# Tuning a nanobody against a staphylococcal DUF7166 protein

The DUF7166 domain-containing protein from Staphylococcus poses a mixed chemical problem. The site of interest spans helices and strands, with aromatic rings lying among charged and polar side chains. A binder has to cover the greasy parts while giving any polar group it buries a partner to replace the lost water.

The target sequence: MEQEQKDVIQDIYTTLGTTVGDKATEYEHHFKEGHNEWTETVDREQNLQAIIEWAIQQIENNFDGVK

The starting binder, a nanobody of 126 residues: QVQLVESGGALVQPGGSLRLSCAASGFSFSEYNVRWYRQAPGKEREWVAAILAGIPYATYEDSVKGRFTISRDDARNTVYLQMNSLKPEDTAVYYCAAERFLEITPPDMPVFKIHWGQGTQVTVSS

Computed backbone of the complex, before any changes:
């Protein structure tokens, strides 16, 4: 396994672990559209959904044959 | 120039069908999660359906499951929402949004790149 792939797995593991333990009720998500930037407040369900989607993307983008 | 354009909104009778399109130009959908939202007059915008980048995984709001189907054609840079068995309650402006995750900095917040369309009106009425 290449070092870059090991780093991706570690990043996923750490991020999922932090997310599971975080029991806040409001989270901030940052958005960029062209030159505009803003922050939206989301609830825990929306935050969990986003983190899960991110993790799936990391696996797909960095490992062949997963999809 | 980056752009998302929804099309296909129309007036239809209850029980009818309609297919919405969301076409991207100036960027490729292949790295983006795409979601349909809708907003009825006097209501907050609500999520309807989502399809992830790179995998054939689609999810739906409970009230549209079995009636709506989201699909993507990355070769045509387009996402579709097939709407069957339409009800008056489905009347809304339908928006597509493309989101690409940029980074997370634990314990910091997720950062997204997002593009929105301008919306297309769907009206279900006798």
């Amino acid at each position: 396994m290449e070092q870059e792939q090991k780093d991706v797995i570690q990043d996923i593991y750490t991020t999922l672990g932090t997310t599971v333990g975080d029991k806040a009720t409001e989270y901030e998500h940052h958005f960029k559209e062209g030159h505009n930037e803003w922050t939206e407040t989301v609830d825990r369900e929306q935050n969990l959904q986003a983190i899960i989607e991110w993790a799936i993307q990391q696996i797909e983008n960095n490992f062949d044959g997963v999809k | 120039q980056v752009q998302l354009v929804e099309s296909g909104g129309a007036l239809v009778q209850p029980g009818g069908s309609l297919r919405l399109s969301c076409a991207a130009s100036g960027f490729s959908f292949s790295e983006y999660n795409v979601r349909w939202y809708r907003q009825a007059p006097g209501k907050e915008r609500e999520w309807v359906a989502a399809i992830l980048a790179g995998i054939p995984y689609a999810t739906y709001e409970d009230s549209v499951k079995g009636r709506f189907t989201i699909s993507r054609d990355d070769a045509r840079n387009t996402v579709y929402l097939q709407m069957n068995s339409l009800k008056p309650e489905d009347t809304a402006v339908y928006y597509c949004a493309a989101e690409r995750f940029l980074e997370i900095t634990p314990p910091d917040m997720p950062v997204f790149k997002i593009h929105w369309g301008q919306g297309t009106q769907v009206t279900v009425s006798s």

All structures and outcomes here are computed rather than measured, with each effect taken from a comparison of predicted interfaces. Residues are numbered sequentially along each chain, not by an antibody scheme, and CDR1, CDR2 and CDR3 are the nanobody's variable loops. Every substitution is made in the working design, meaning the best binder so far. At first that is the starting sequence, which has no reliably predicted position on the target.

1. After Glu99Asp in CDR3, how well does this binder bind? Result: Less well than before, the prediction says. Aspartate keeps the negative charge on a side chain one carbon shorter. Neither version is placed reliably on the target, so contacts cannot explain the loss, and Glu99 stays.

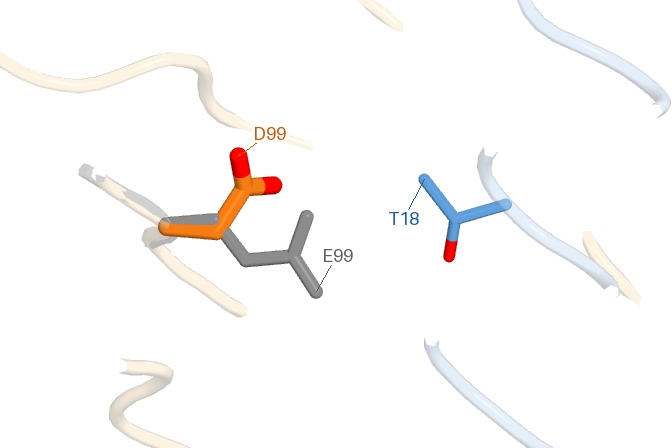
Glu99Asp near target Thr18, with the old binder laid onto the new pose, the old side chain gray, the new one orange and the target residue blue. The close-ups each come from a single predicted structure, whose polar contacts are dashed; only those that persist from model to model count as bonds in the text.

2. Will the target be bound less tightly after Phe101Ile and Pro110Ile? Result: Yes, weaker binding is predicted. CDR3 trades an aromatic ring and a backbone-restraining proline for branched aliphatic side chains. The binding geometry remains uncertain, and the pair is dropped.

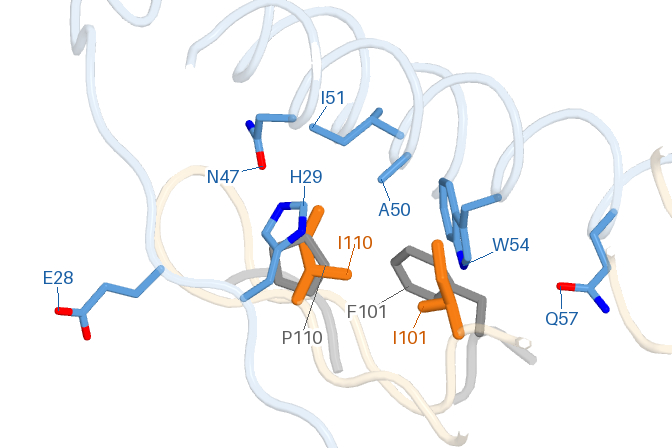
Pro110Ile and Phe101Ile, with target residues including His29, Ile51, Trp54 and Gln57.

3. How does the variant with Met109Ile and Val111Ile compare with the working design? Result: It is predicted to bind more weakly. Both CDR3 positions stay hydrophobic, but 109 loses flexibility and 111 gains a carbon. There are no dependable contacts to interpret, and neither substitution is kept.

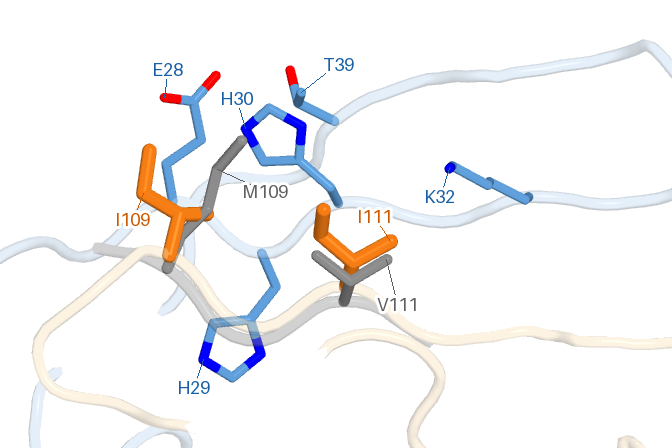
Met109Ile and Val111Ile beside target Glu28, His29, His30, Lys32 and Thr39.

4. Does the binder bind better with Met109Lys and Phe112Tyr? Result: No, it is expected to bind worse. This design adds a positive charge and a ring hydroxyl to CDR3. Their effects cannot be separated, the placement is still unsettled, and both are set aside.

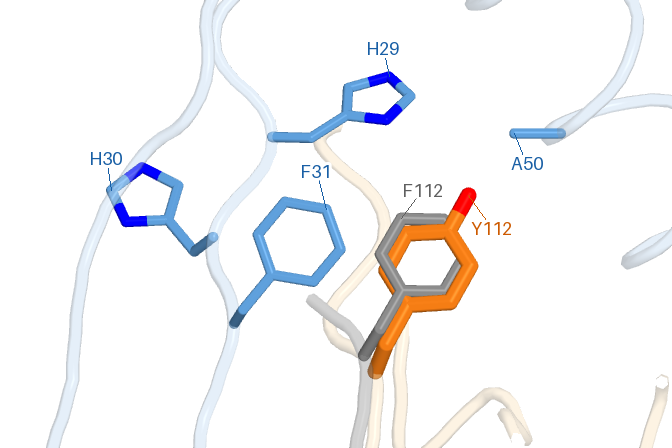
Phe112Tyr with target His29, His30, Phe31 and Ala50.

5. How well does the nanobody bind after Ile114Asn? Result: Less well, by computation. A hydrophobic CDR3 side chain becomes a polar amide. Losing greasy surface could be the cost, but no trustworthy structure of either complex supports that guess. Ile114 remains.

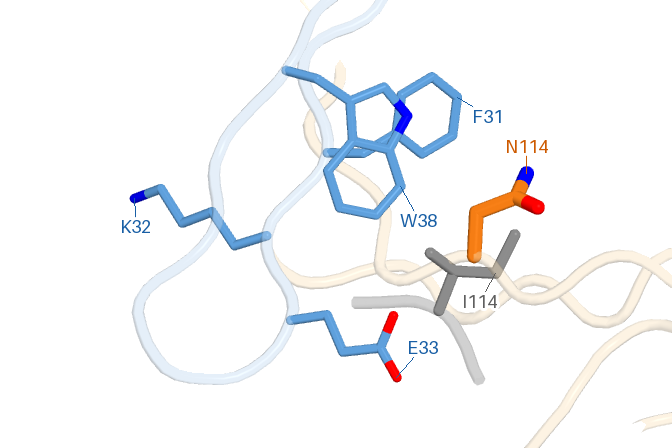
Ile114Asn with target Phe31, Lys32, Glu33 and Trp38.

6. Will Ile114Leu loosen the hold on the target? Result: Yes, the modelled hold is looser. Leucine is about as large and greasy as isoleucine but branches farther from the backbone. Together with design 5, this hints that shape matters at 114, although reliable contacts are again lacking. Isoleucine is retained.

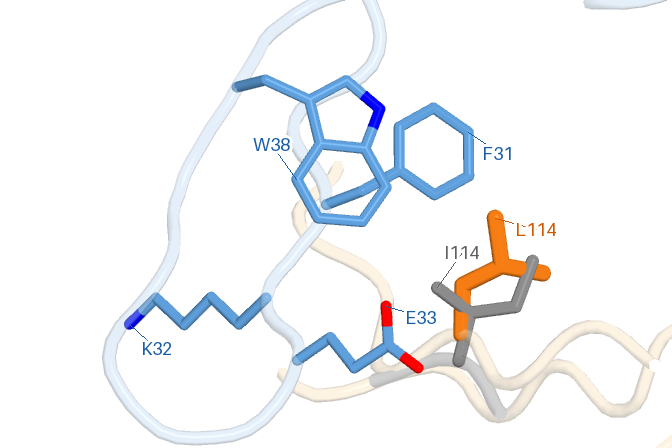
Ile114Leu with target Phe31, Lys32, Glu33 and Trp38.

7. How does a design carrying Phe101Pro and Phe112Tyr compare with the working design? Result: Its predicted binding is weaker. Proline removes the aromatic ring and backbone NH at 101, while tyrosine adds a hydroxyl at 112. The complex is too uncertain to show which matters, and neither goes forward.

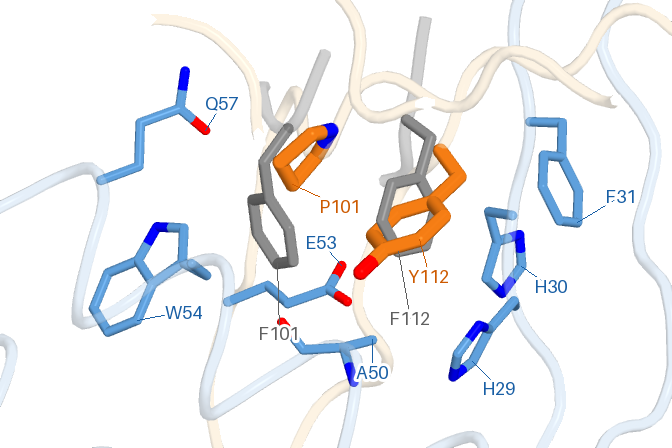
Phe112Tyr and Phe101Pro, with target residues including His29, Phe31, Glu53 and Trp54.

8. Is binding better with Glu31Tyr and Pro106Ala? Result: No, it is computed to be worse. CDR1 exchanges an acid for an aromatic ring, and CDR3 loses a backbone restraint. The nanobody still has no settled position to explain the outcome, so the cause is open. Both are discarded.

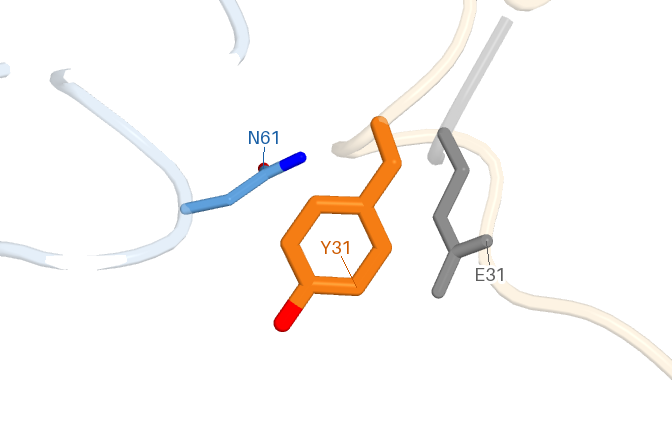
Glu31Tyr near target Asn61.

9. After Asn33His and Met109Tyr, how well does this binder bind? Result: It is expected to bind less well than before. The substitutions put aromatic rings into CDR1 and CDR3, respectively, but what those rings touch cannot be said with confidence. The starting sequence remains the working design.

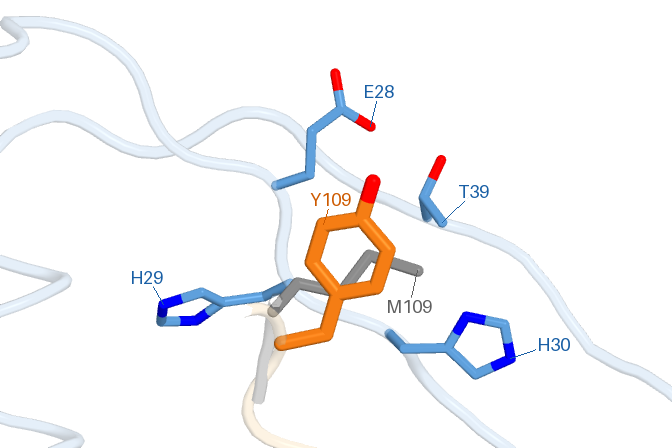
Met109Tyr with target Glu28, His29, His30 and Thr39.

10. Will the target be bound less tightly after Phe112Tyr and Lys113Glu? Result: No, far tighter binding is predicted, and the complex now has a well-defined geometry. In CDR3, Tyr112 lies against target His29 and Phe31 and hydrogen bonds to that histidine. Its backbone pairs with the backbone of target His30 and Lys32, much as neighbouring strands do in a sheet. Glu113 only grazes target Lys32, but reversing the charge may remove a repulsion between lysines. Phe112Tyr also appears in designs 4 and 7 without a net gain, which points toward position 113, though neither substitution is tested alone. Both enter the working design.

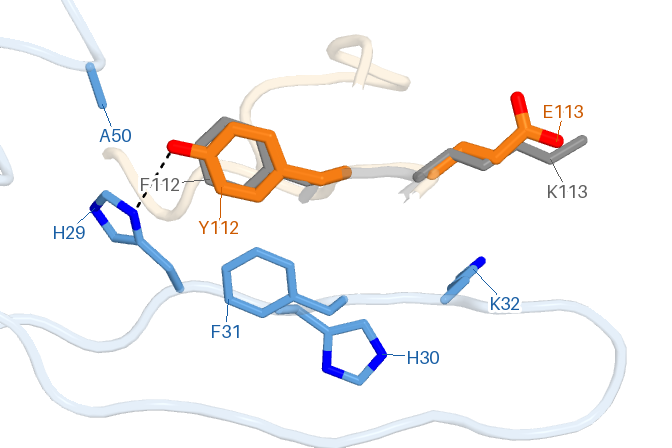
Phe112Tyr and Lys113Glu with target His29, His30, Phe31, Lys32 and Ala50.

11. How does the variant with Tyr112His and Glu113Gln compare with the working design? Result: It is predicted to bind about equally well. His112 reproduces tyrosine's packing and hydrogen bonds, and Gln113 still brushes target Lys32. Elsewhere, binder Phe101 gains a backbone hydrogen bond to target Gln57, while binder Asp108 and Met109 lose their packing against target Thr18 and His30, respectively. A negative charge at 113 therefore looks unnecessary, and avoiding a positive one may be enough. The working design is unchanged.

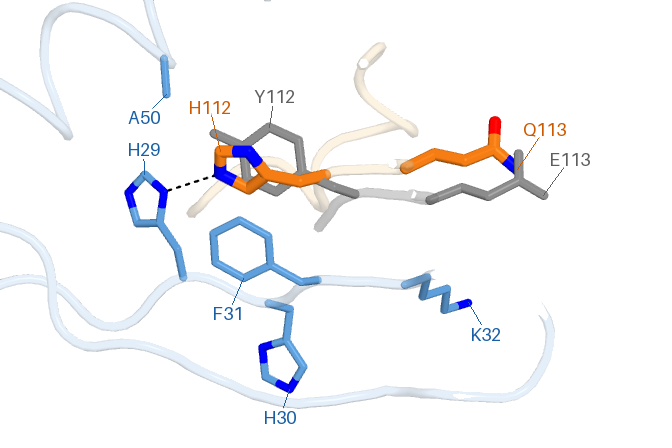
Tyr112His and Glu113Gln with target His29, His30, Phe31, Lys32 and Ala50.

12. Does the binder bind better with Pro56Gly? Result: No, modelled binding is about the same. Glycine allows much more backbone freedom than proline, but neither residue keeps a steady contact with the target, which may be why this CDR2 position tolerates the swap. Pro56 stays.

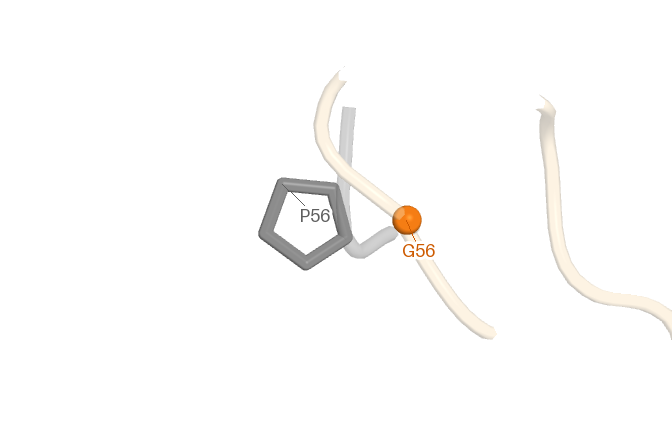
Pro56Gly, with no target residue close enough to be drawn.

13. How well does the nanobody bind after Pro107Asn? Result: Better than before, according to the prediction. Neither residue at this CDR3 position touches the target consistently. The difference appears next door, where binder Asp108 switches from packing against target Thr18 to hydrogen bonding with it. Removing the proline plausibly lets the loop settle more comfortably. Asn107 is carried forward.

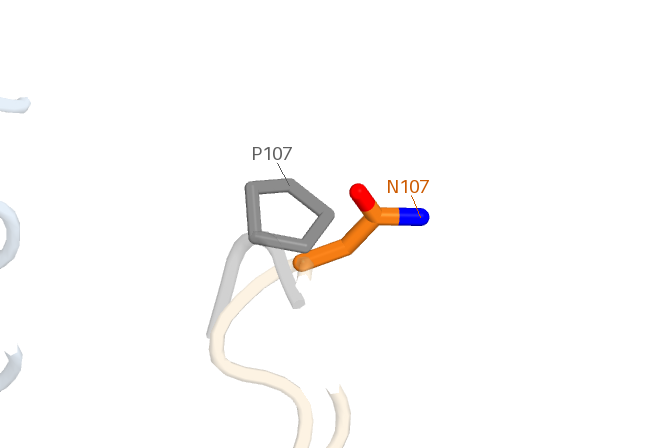
Pro107Asn, with no target residue near enough to appear.

14. Will Phe29Leu and Tyr112Leu weaken binding? Result: No, it is expected to tighten. Binder position 29, in CDR1, has no lasting target contact before or after. Leu112 gives up tyrosine's hydrogen bond and packing with target His29, but still rests on target Phe31 and keeps the backbone pairing. Binder Phe101 also gains a backbone hydrogen bond to target Gln57. The side-chain hydrogen bond at 112 thus seems dispensable, although the gain cannot be assigned to either leucine alone. Both are kept.

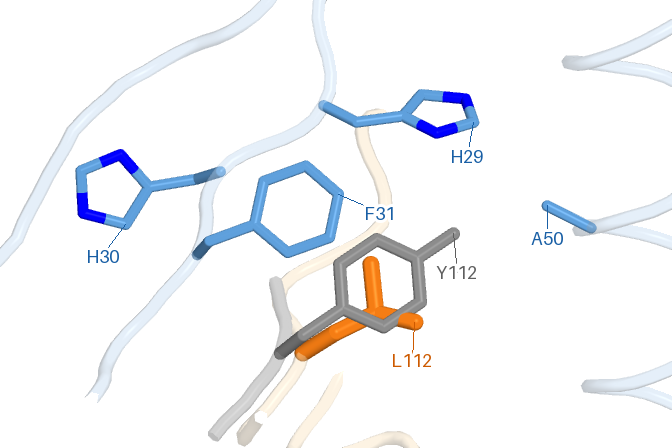
Tyr112Leu with target His29, His30, Phe31 and Ala50.

15. How does a variant with Phe101Ile and Pro110Ile compare with the present working design? Result: It is predicted to bind far more weakly. Phe101 spreads across Ala50, Glu53, Trp54 and Gln57 on a target helix, whereas Ile101 packs only against Trp54, though its backbone bond survives. Ile110 keeps proline's contacts with target His29, His30 and Ile51 and adds target Ala50, while binder Leu112 picks up target His29. The contacts at 110 reveal no penalty, so any cost there may come from losing proline's rigidity. The pair is dropped, as in design 2.

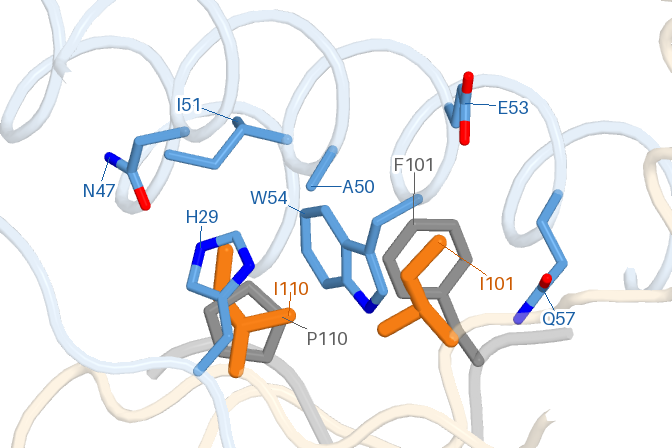
Pro110Ile and Phe101Ile, with target residues including His29, Ala50, Ile51 and Trp54.

16. Is the target bound better with Asn33Ser and Pro110Asn? Result: No, computed binding is far worse. In CDR1, Asn33 hydrogen bonds to target Glu53, which the shorter serine scarcely reaches. Asn110 gains hydrogen bonds to target His29 and Asn47 but loses proline's packing against target Ile51. Binder Phe101 loses its backbone bond to target Gln57. New packing, by binder Pro106 on target Thr15 and Thr18 and by binder Leu112 on target His29, does not compensate. A polar amide may be a poor replacement for a rigid, nonpolar ring here, but either substitution could contribute. Neither is kept.

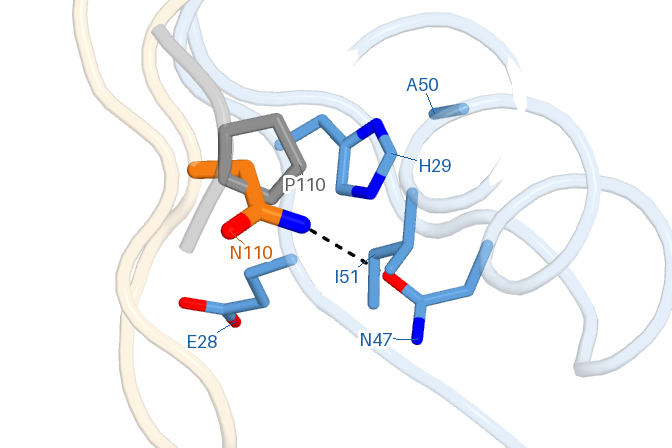
Pro110Asn with target Glu28, His29, Asn47, Ala50 and Ile51.

17. After Phe101Ile alone, how well does this binder bind? Result: Less well than before, in the prediction. Ile101 reaches target Ala50, Glu53 and Trp54 and keeps the backbone bond to Gln57, but no longer packs against that glutamine. Binder Leu52 loses its packing on target Glu53, binder Pro110 shifts from target Ile51 to Ala50, and binder Leu112 gains target His29. A broad, flat ring appears to fit this helix better than a branched chain. The loss is smaller than in design 15, suggesting that Pro110Ile carries its own cost there. Phe101 stays.

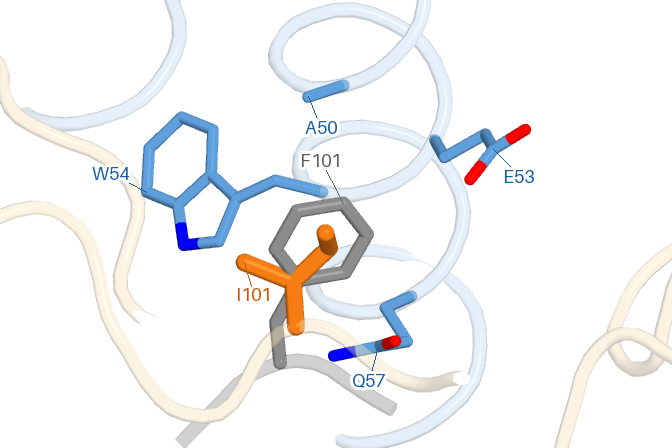
Phe101Ile with target Ala50, Glu53, Trp54 and Gln57.

18. Does the binder bind better with Arg35Lys, Asp108Gly and Leu112Ile? Result: Yes, better binding is predicted. Lys35 in CDR1 preserves arginine's salt bridge to target Glu53. Asp108 rests against target Thr18 in the working design, whereas Gly108 just skims target Ile51. Ile112 retains the backbone pairing and the contact with target Phe31. Binder Asn33 loses its hydrogen bond to target Glu53, and binder Ile55 its packing on target Ile56, so the contacts do not explain the gain. Isoleucine's preference for strands or glycine's freedom to turn might help, but neither is tested separately. All three substitutions are adopted.

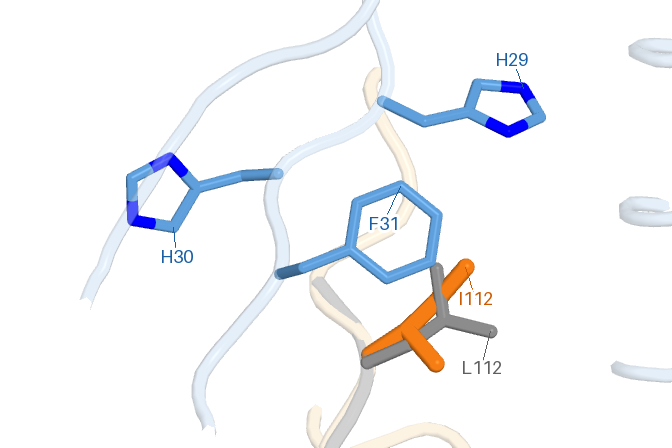
Leu112Ile with target His29, His30 and Phe31.

Design 18 is the best overall, with a confidently modelled interface and far better predicted binding than the start. It differs from the starting sequence by Phe29Leu, Arg35Lys, Pro107Asn, Asp108Gly, Phe112Ile and Lys113Glu.

Its sequence: QVQLVESGGALVQPGGSLRLSCAASGFSLSEYNVKWYRQAPGKEREWVAAILAGIPYATYEDSVKGRFTISRDDARNTVYLQMNSLKPEDTAVYYCAAERFLEITPNGMPVIEIHWGQGTQVTVSS

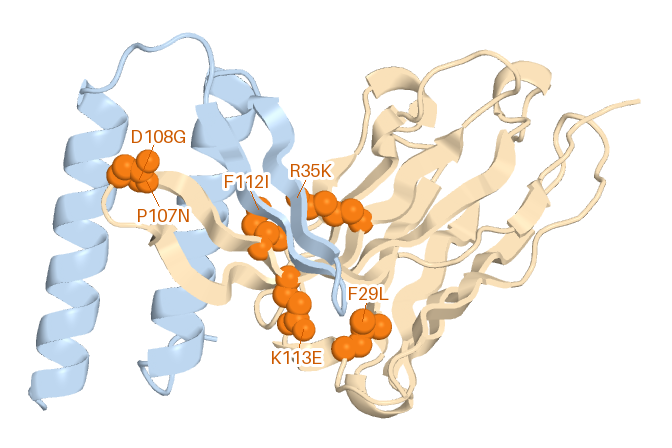
The whole final complex, with the target pale blue, the binder pale orange and the side chains that differ from the start as orange spheres.

The predictions favor a binder whose CDR3 runs along the target's strand. Binder Pro110, Ile112 and Ile114 pair backbone to backbone with the stretch from target His30 to Lys32, and framework Trp116 adds a backbone hydrogen bond to target Glu33. Hydrophobic side chains accompany this pairing: binder Met109 covers target Glu28 through His30, binder Val111 meets target His30 and Lys32, and binder Ile114 sits against target Phe31 and Trp38. Among the residues tried, proline is favored at 110 and isoleucine at 114. Position 112 accepts several side chains that can lean on target Phe31, with isoleucine in the best design.

On the helical side, the predictions favor an aromatic ring at binder 101, lying across target Ala50, Glu53, Trp54 and Gln57, with binder Ile104 also against the tryptophan. A positive side chain at binder 35 pairs with target Glu53 and may offset the like charge of binder Glu99 nearby. From CDR2, Leu52 rests on target Glu53 and Ile56, and Ile55 makes a backbone hydrogen bond to target Glu60.

The modelled results argue against replacing Phe101, Pro110 or Ile114 in the binder, and probably against a positive charge at 113, where glutamate or glutamine serves. They leave room for small, adaptable residues at 107 and 108. Extra side-chain hydrogen bonds are no guarantee of better predicted binding, especially when they come at the expense of nonpolar packing or loop shape.